# Designing a minibinder against a polyketide cyclase

Our target is a polyketide cyclase from Actinomycetes, or possibly one domain of it. The site combines a strand edge, neighbouring loops and a helical stretch rich in arginine.

Target sequence: MTEENGIPTVVTASRVIAAPARVIFELIADPAQQPRWDGNGNLAEAAPGQRVRAVGDVFTMTLTNAGIRDNHVVEFEEGSLIAWTPSEQGHPPPGHLWRWELDPLDENHVRVTHTYDWSRLTDPKRLQRARVTTSDWLLASADRLAELAEATDGPPA

Our 66-residue starting binder: MKIEVKRGEAHGEPLLKVQVELNGKIFPLFIFANGEVVMDIDAESKEEYERLLEVAKRLHREYFLR

Structure prediction before any mutation:
């Protein structure tokens, strides 16, 4: 499904981040770092030791309401690609997907693309939530990620 | 109880992006001009749910009906 009532079901945002890909990727692939940059403001914490390494990995995230999500990694290339599908514990994923793609432009500049794909989502309650996610809101996460990556690395301009 | 409100839109529809701190937890909400409330993550108890709806109704009236 490419649209739902005239609303795109695959939403993306891109920007360039002035940091090495390895620095940016670590902030994403280590779930303990995600609450620091997530622009939705609903992630509270993840236990250390859950750094994603492969498709099939599952990482657990505690939300700000104390709820828990399992995140099933479905795409992974070290340094360049990670995607996961969230689920409530004890339940299969409803079908929505988050993706990050890193395309190095040079050693210290990376085009980062963030995707929210809800084209497979059928649960009416989650459809309500999915349709408020827009490119501007994905870009907010990418902007916060840039702030962390650019501050941490400190490469020459 | 702390409440943070930002005006925004989704696909041309005005909304409020709201964060409500309640019982040591944070509940993100979206409140549309037509009064529809979308909870980003669910309330775990009936008491929390009713309080969040009360806040949403007040904010909707304050921002969209005044």
């Amino acid at each position: 499904m490419t649209e739902e009532n005239g609303i795109p079901t695959v939403v993306t945002a891109s920007r360039v981040i002035a940091a090495p890909a390895r620095v940016i990727f670590e902030l994403i692939a280590d779930p303990a770092q995600q609450p620091r940059w997530d622009g939705n403001g609903n992630l509270a914490e993840a236990a250390p030791g859950q750094r994603v390494r492969a498709v099939g990995d599952v990482f657990t995230m505690t939300l700000t309401n104390a709820g828990i999500r399992d995140n099933h990694v479905v795409e992974f290339e070290e340094g360049s690609l990670i995607a996961w599908t969230p689920s409530e514990q004890g339940h299969p994923p409803p079908g929505h997907l988050w993706r990050w793609e890193l395309d190095p432009l040079d050693e210290n500049h990376v085009r980062v693309t963030h995707t929210y794909d809800w084209s497979r989502l059928t649960d009416p309650k989650r459809l309500q939530r999915a349709r408020v996610t827009t490119s501007d809101w994905l870009l907010a996460s990418a902007d916060r990620l840039a702030e962390l990556a650019e501050a941490t690395d400190g490469p020459p301009a | 109880m702390k409440i943070e409100v930002k005006r925004g839109e989704a696909h041309g529809e005005p909304l409020l992006k709201v964060q409500v701190e309640l019982n040591g937890k944070i509940f993100p909400l979206f409140i549309f001009a037509n009064g529809e409330v979308v909870m980003d993550i669910d309330a775990e108890s009936k008491e929390e749910y009713e309080r969040l709806l009360e806040v949403a109704k007040r904010l909707h009236r304050e921002y969209f009906l005044r």

Every structure and binding outcome here comes from computation, with nothing measured. In each round, a script makes swaps in the binder, and we compare the variant with the current lead, the best design so far.

## The strands and the start of the helix

We begin with E9Q/F32Y. Binder E9 only grazes target W137, while binder F32 rests on target V132. The predicted effect is negative, and the variant has no dependable placement on the target. A hydroxyl may be unwelcome beside valine, but we cannot separate the swaps.

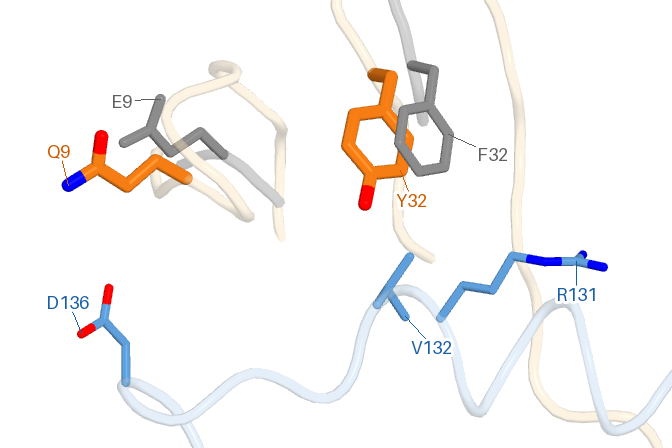
E9Q/F32Y near target R131, V132 and D136, with old side chains in gray, new ones in orange and target residues in blue. Throughout, dashed lines are the polar contacts of just the one model drawn; the discussion ignores those that don't recur across predictions.

Next comes K17Y/D40I. Binder K17 lies against target W137 and hydrogen-bonds to the backbone of G39. Binder D40 hydrogen-bonds to target N42 and packs against R129, forming a salt bridge with it. The pair is disfavored by the calculation, and its binding mode is uncertain. Isoleucine cannot form that salt bridge, though the tyrosine may also cost something.

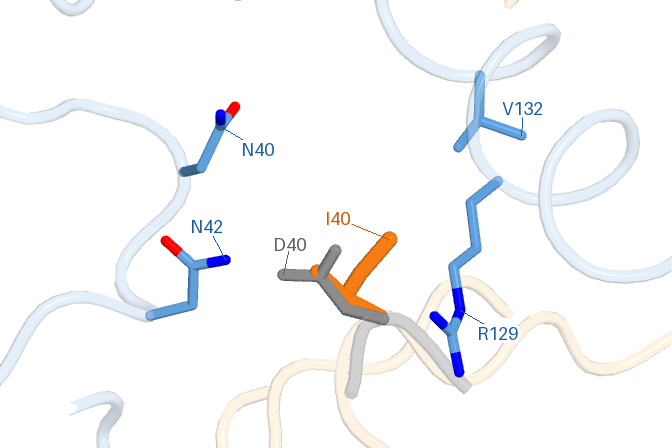
D40I beside target N40, N42 and R129.

Now take I41R, where the binder's helix begins and isoleucine nestles against target L63 and N65. This comes out behind in the prediction, with no settled pose. Plausibly, a long, charged side chain is a poor substitute for compact hydrophobic packing.

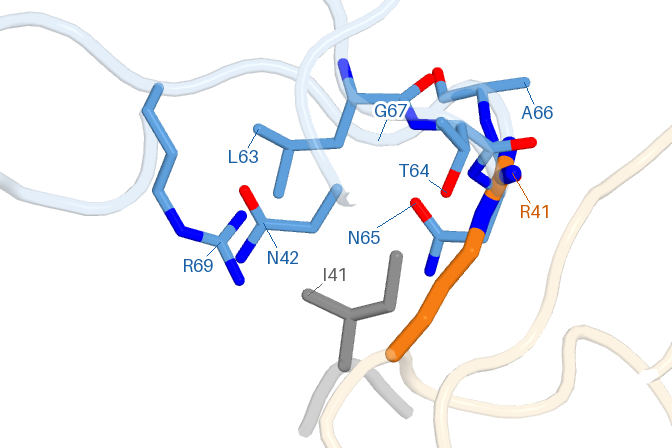
I41R near target L63, N65 and R69.

H11P/I41P changes that isoleucine along with binder H11, a loop residue that touches target I7 and T134 and hydrogen-bonds to the backbone of R131. The predicted effect is strongly negative, and the complex is poorly defined. Proline restricts the backbone and cannot donate a hydrogen bond, which could matter at either position.

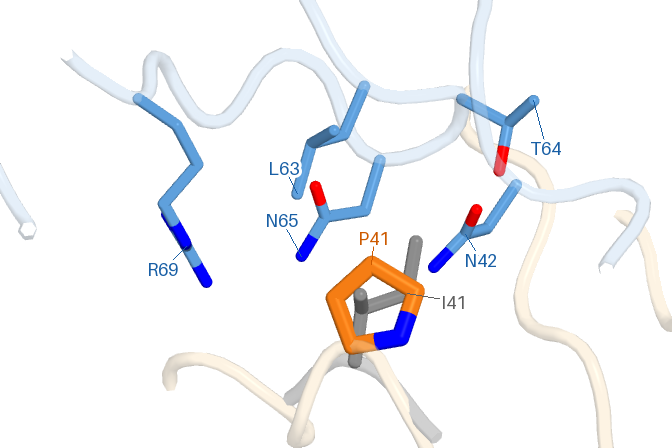
I41P near target L63, T64 and N65.

With I41K, lysine takes over the spot against target L63 and N65. The calculation heavily disfavors it and finds no convincing placement. Taken with arginine, this suggests that positive charge fits badly here, perhaps because the target already carries so much nearby.

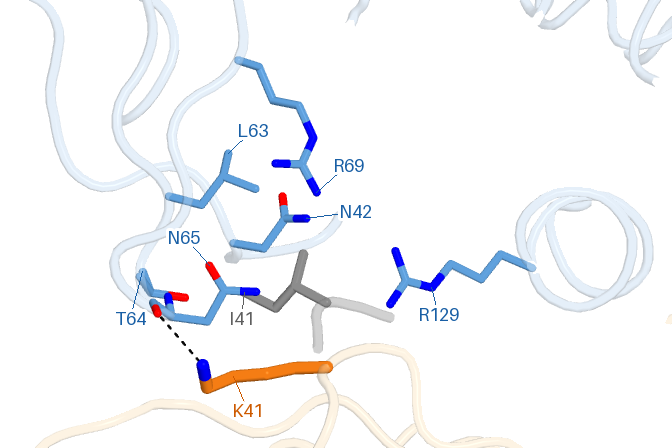
I41K near target L63, N65, R69 and R129.

In E9L/K25Y, we replace the binder glutamate that brushes target W137 and the binder lysine lying along target N65. The combination is predicted to be deleterious. With the pose uncertain, contacts cannot tell us which swap is responsible.

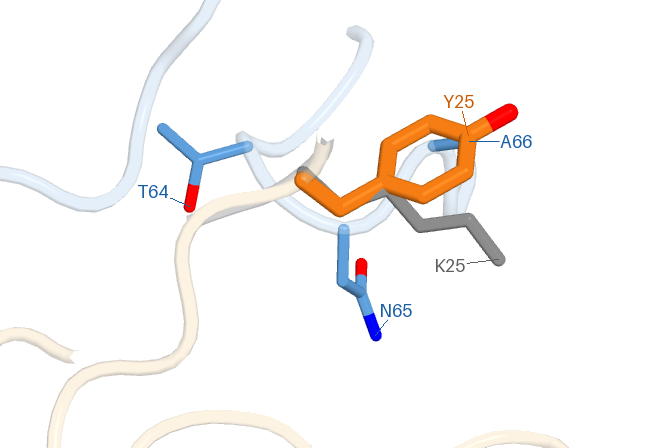
K25Y beside target T64, N65 and A66.

D40E lengthens the binder acid that engages target N42 and R129 by a single carbon. This is expected to reduce affinity, and the binder has no reliable position. Since the charge is unchanged, the reach of the carboxylate probably matters.

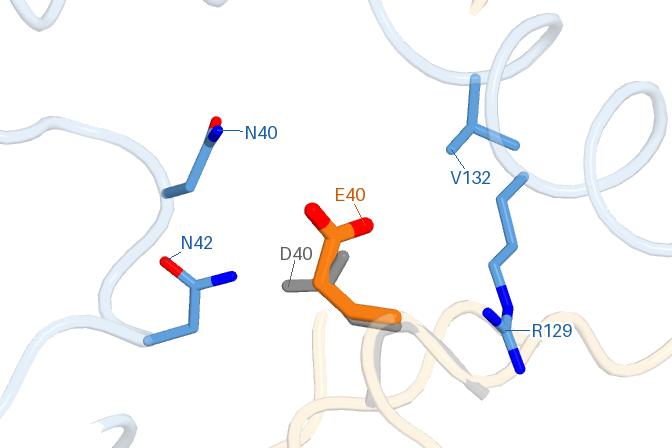
D40E beside target N40, N42 and R129.

D40A trims the same aspartate to a methyl group. The prediction puts it far behind, again without a clear binding mode. Alanine can neither pair with target R129 nor hydrogen-bond through its side chain to N42, so this position seems to want a short acid.

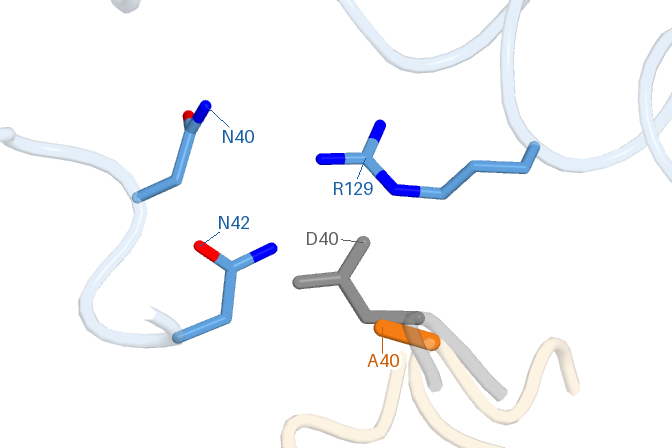
D40A beside target N40, N42 and R129.

K25V puts a short, branched residue where the binder's lysine meets target N65. The predicted effect is sharply negative, and the pose is unresolved. Valine generally suits strands, so the loss of lysine's reach or charge is a likelier explanation.

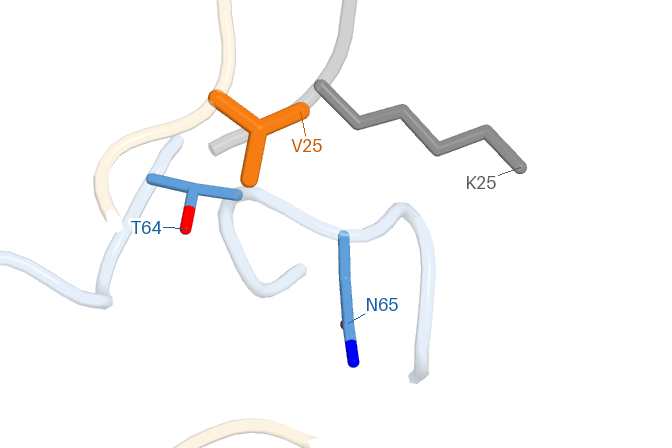
K25V beside target T64 and N65.

F32D exchanges the binder ring resting on target V132 for an acid. It is predicted to be highly deleterious, with no trustworthy arrangement of the two chains. We can infer that this patch prefers a nonpolar partner, even with target R131 close by.

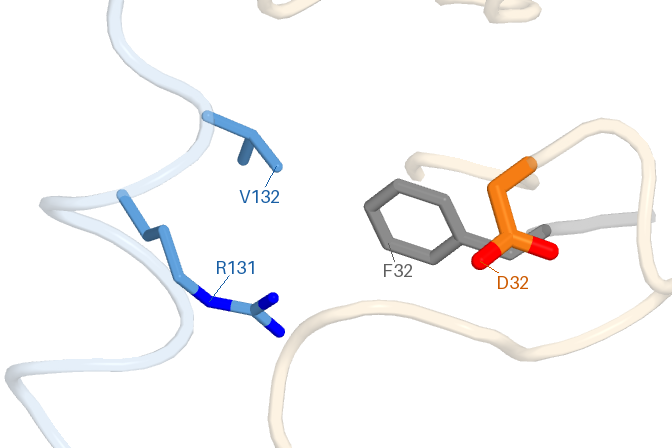
F32D near target R131 and V132.

## The loops and the strand pairing

E47P alters a binder loop residue that has no lasting contact with the target. It is strongly favored by the calculation and becomes the current lead.

The proline makes no steady contact either, yet the interface shifts. Binder I26 adds a backbone hydrogen bond with target N65, binder K25 reaches target A66, and binder Q19 bonds to the backbone of target N40. Binder P28 leaves target N42. Binder D40 gives up its bond to N42 and its packing on R129, but keeps the salt bridge. Proline may stiffen the loop in a useful shape, although the contacts do not establish the cause.

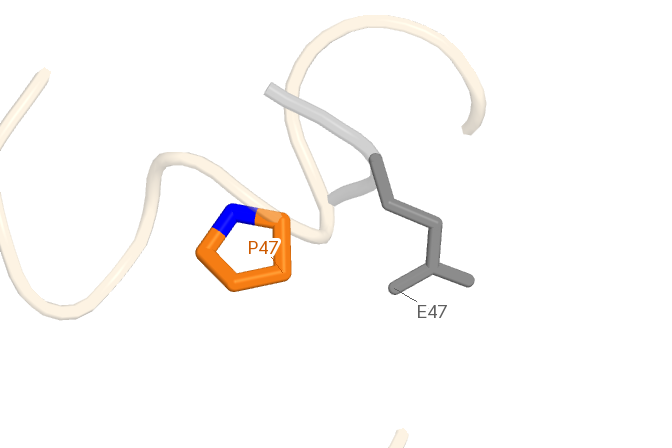
E47P, with no target residue close enough to be drawn.

Building on E47P, we try L15F/K25E. Binder L15 skims target V132, and binder K25 now spans target N65 and A66. The pair is expected to reduce affinity substantially, and no credible pose emerges. Charge reversal at 25 could be responsible, as could extra bulk at 15.

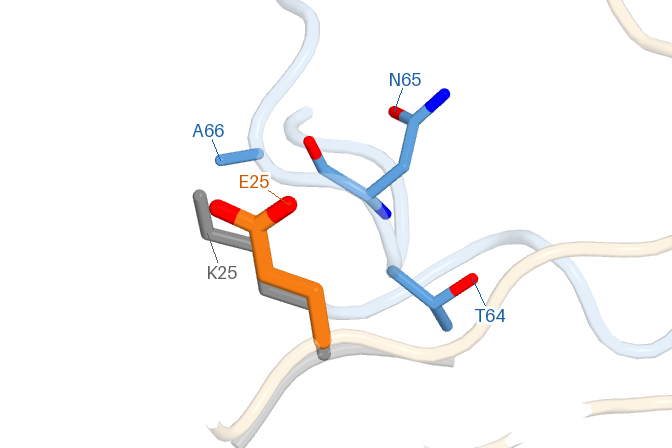
K25E beside target T64, N65 and A66.

H11N revisits the binder histidine that contacts target I7, T134 and the backbone of R131. The swap is predicted to be neutral, so we keep the current lead. Asparagine retains the I7 contact and the hydrogen bond while losing T134, suggesting that a smaller polar residue can do the main job.

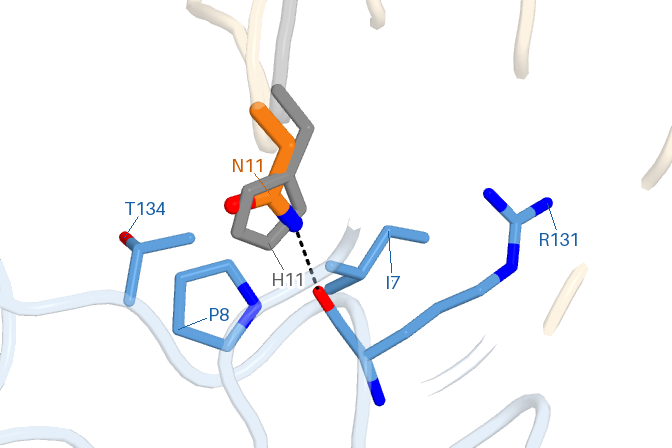
H11N among target I7, P8, R131 and T134.

I26Y/F30L changes both ends of a binder strand. I26 pairs through its backbone with target T64 and N65, while F30 sits against target R129, V132 and W137. The variant comes out far behind in the prediction.

Tyrosine preserves the backbone pairing and adds packing on T64. Leucine keeps V132 and W137 but loses R129, and binder Q19 loses its bond to target N40. An aromatic ring at 30 may be valuable against the arginine, but we cannot clear the tyrosine of blame.

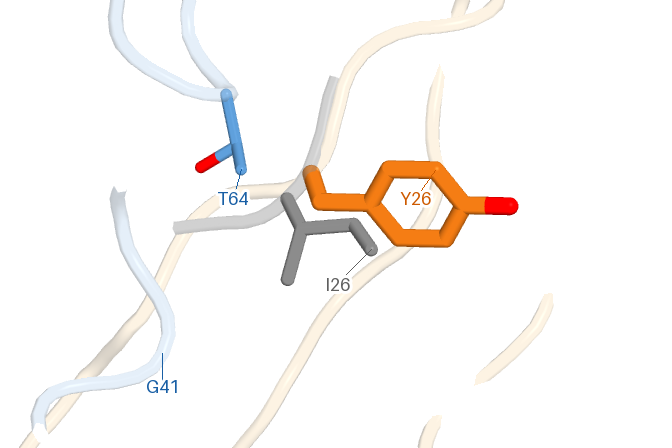
I26Y beside target G41 and T64.

For E36N/S45T, binder E36 only just reaches target Q128 in the current lead, and binder S45 has no persistent contact. The predicted effect is essentially nil, and the lead stands. Asparagine stays marginal and threonine stays unengaged. The bond from binder Q19 to target N40 disappears here too, so its loss alone probably does not explain the previous round.

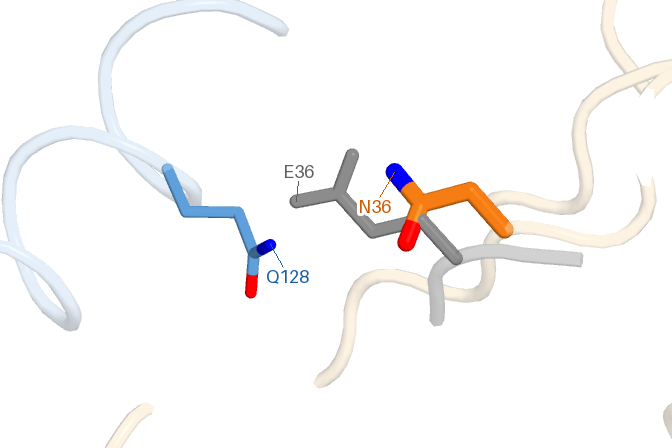
E36N beside target Q128.

L15R/F27K replaces the binder leucine at the fringe of target V132 and the binder phenylalanine lying on target N65. The calculation strongly disfavors this, leaving the binding mode in doubt. Both swaps trade hydrophobic surface for positive charge, and either might disturb the interface or the binder's own fold.

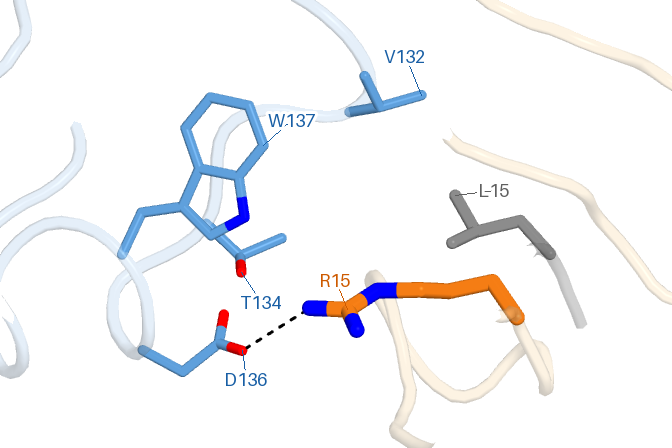
L15R near target V132, T134, D136 and W137.

In Q19R/K46M, binder Q19 hydrogen-bonds to the backbone of target N40, while binder K46 has no stable partner on the target. The pair is predicted to be beneficial and becomes the current lead.

Arginine bonds to the backbones of both target N40 and G41, methionine packs against target N65, and binder E44 comes to rest on target K125. Arginine's several hydrogen-bond donors suit exposed backbone carbonyls, and methionine offers flexible nonpolar surface. Either swap, or both, could account for the gain.

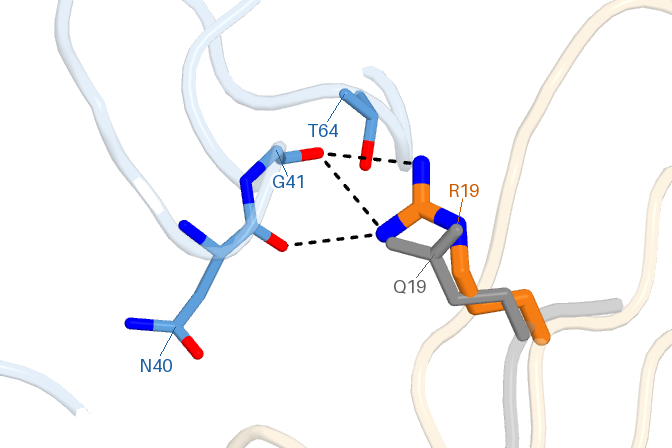
Q19R beside target N40, G41 and T64.

## What this target wants

The best design overall carries Q19R/K46M/E47P. It comes out far ahead of the start in the prediction, with a confidently modelled interface.

Final sequence: MKIEVKRGEAHGEPLLKVRVELNGKIFPLFIFANGEVVMDIDAESMPEYERLLEVAKRLHREYFLR

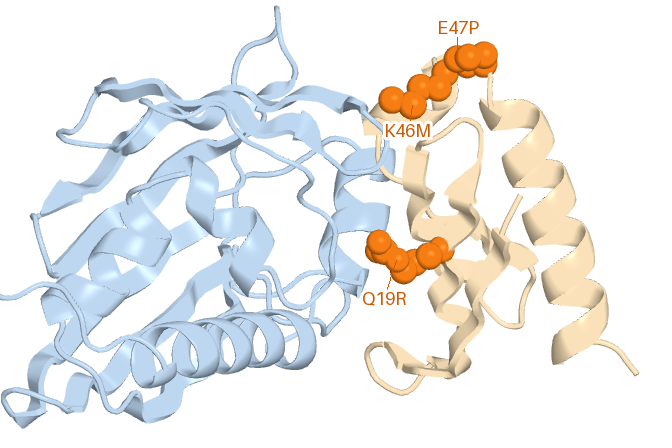
The whole final complex, with the target in pale blue, the binder in pale orange and side chains that differ from the start as orange spheres.

The predictions favor a binder strand that pairs with target T64 and N65 through the backbone of position 26. Binder K25, F27 and M46 cover target N65, and at 25 nothing tried matches the long lysine. On the helical side, they favor keeping phenylalanines at binder 30 and 32 against target V132, with F30 also meeting R129 and W137.

Acids complement the target's basic residues. In the final model, binder D40 pairs with target R129, E36 with R131, D42 with R69 and E44 with K125. Of these, D40 has the clearest support, while E36 appeared replaceable in the earlier lead. Isoleucine remains preferred at binder 41, where it now packs against target E88, K125 and R126.

Hydrogen-bonding side chains at binder 11 and 19 engage the target's backbone, and proline at 47 gives the largest predicted gain without steadily touching the target. The calculations argue against positive charge at binder 41, an acid at 32, valine at 25, and lengthening or removing the acid at 40.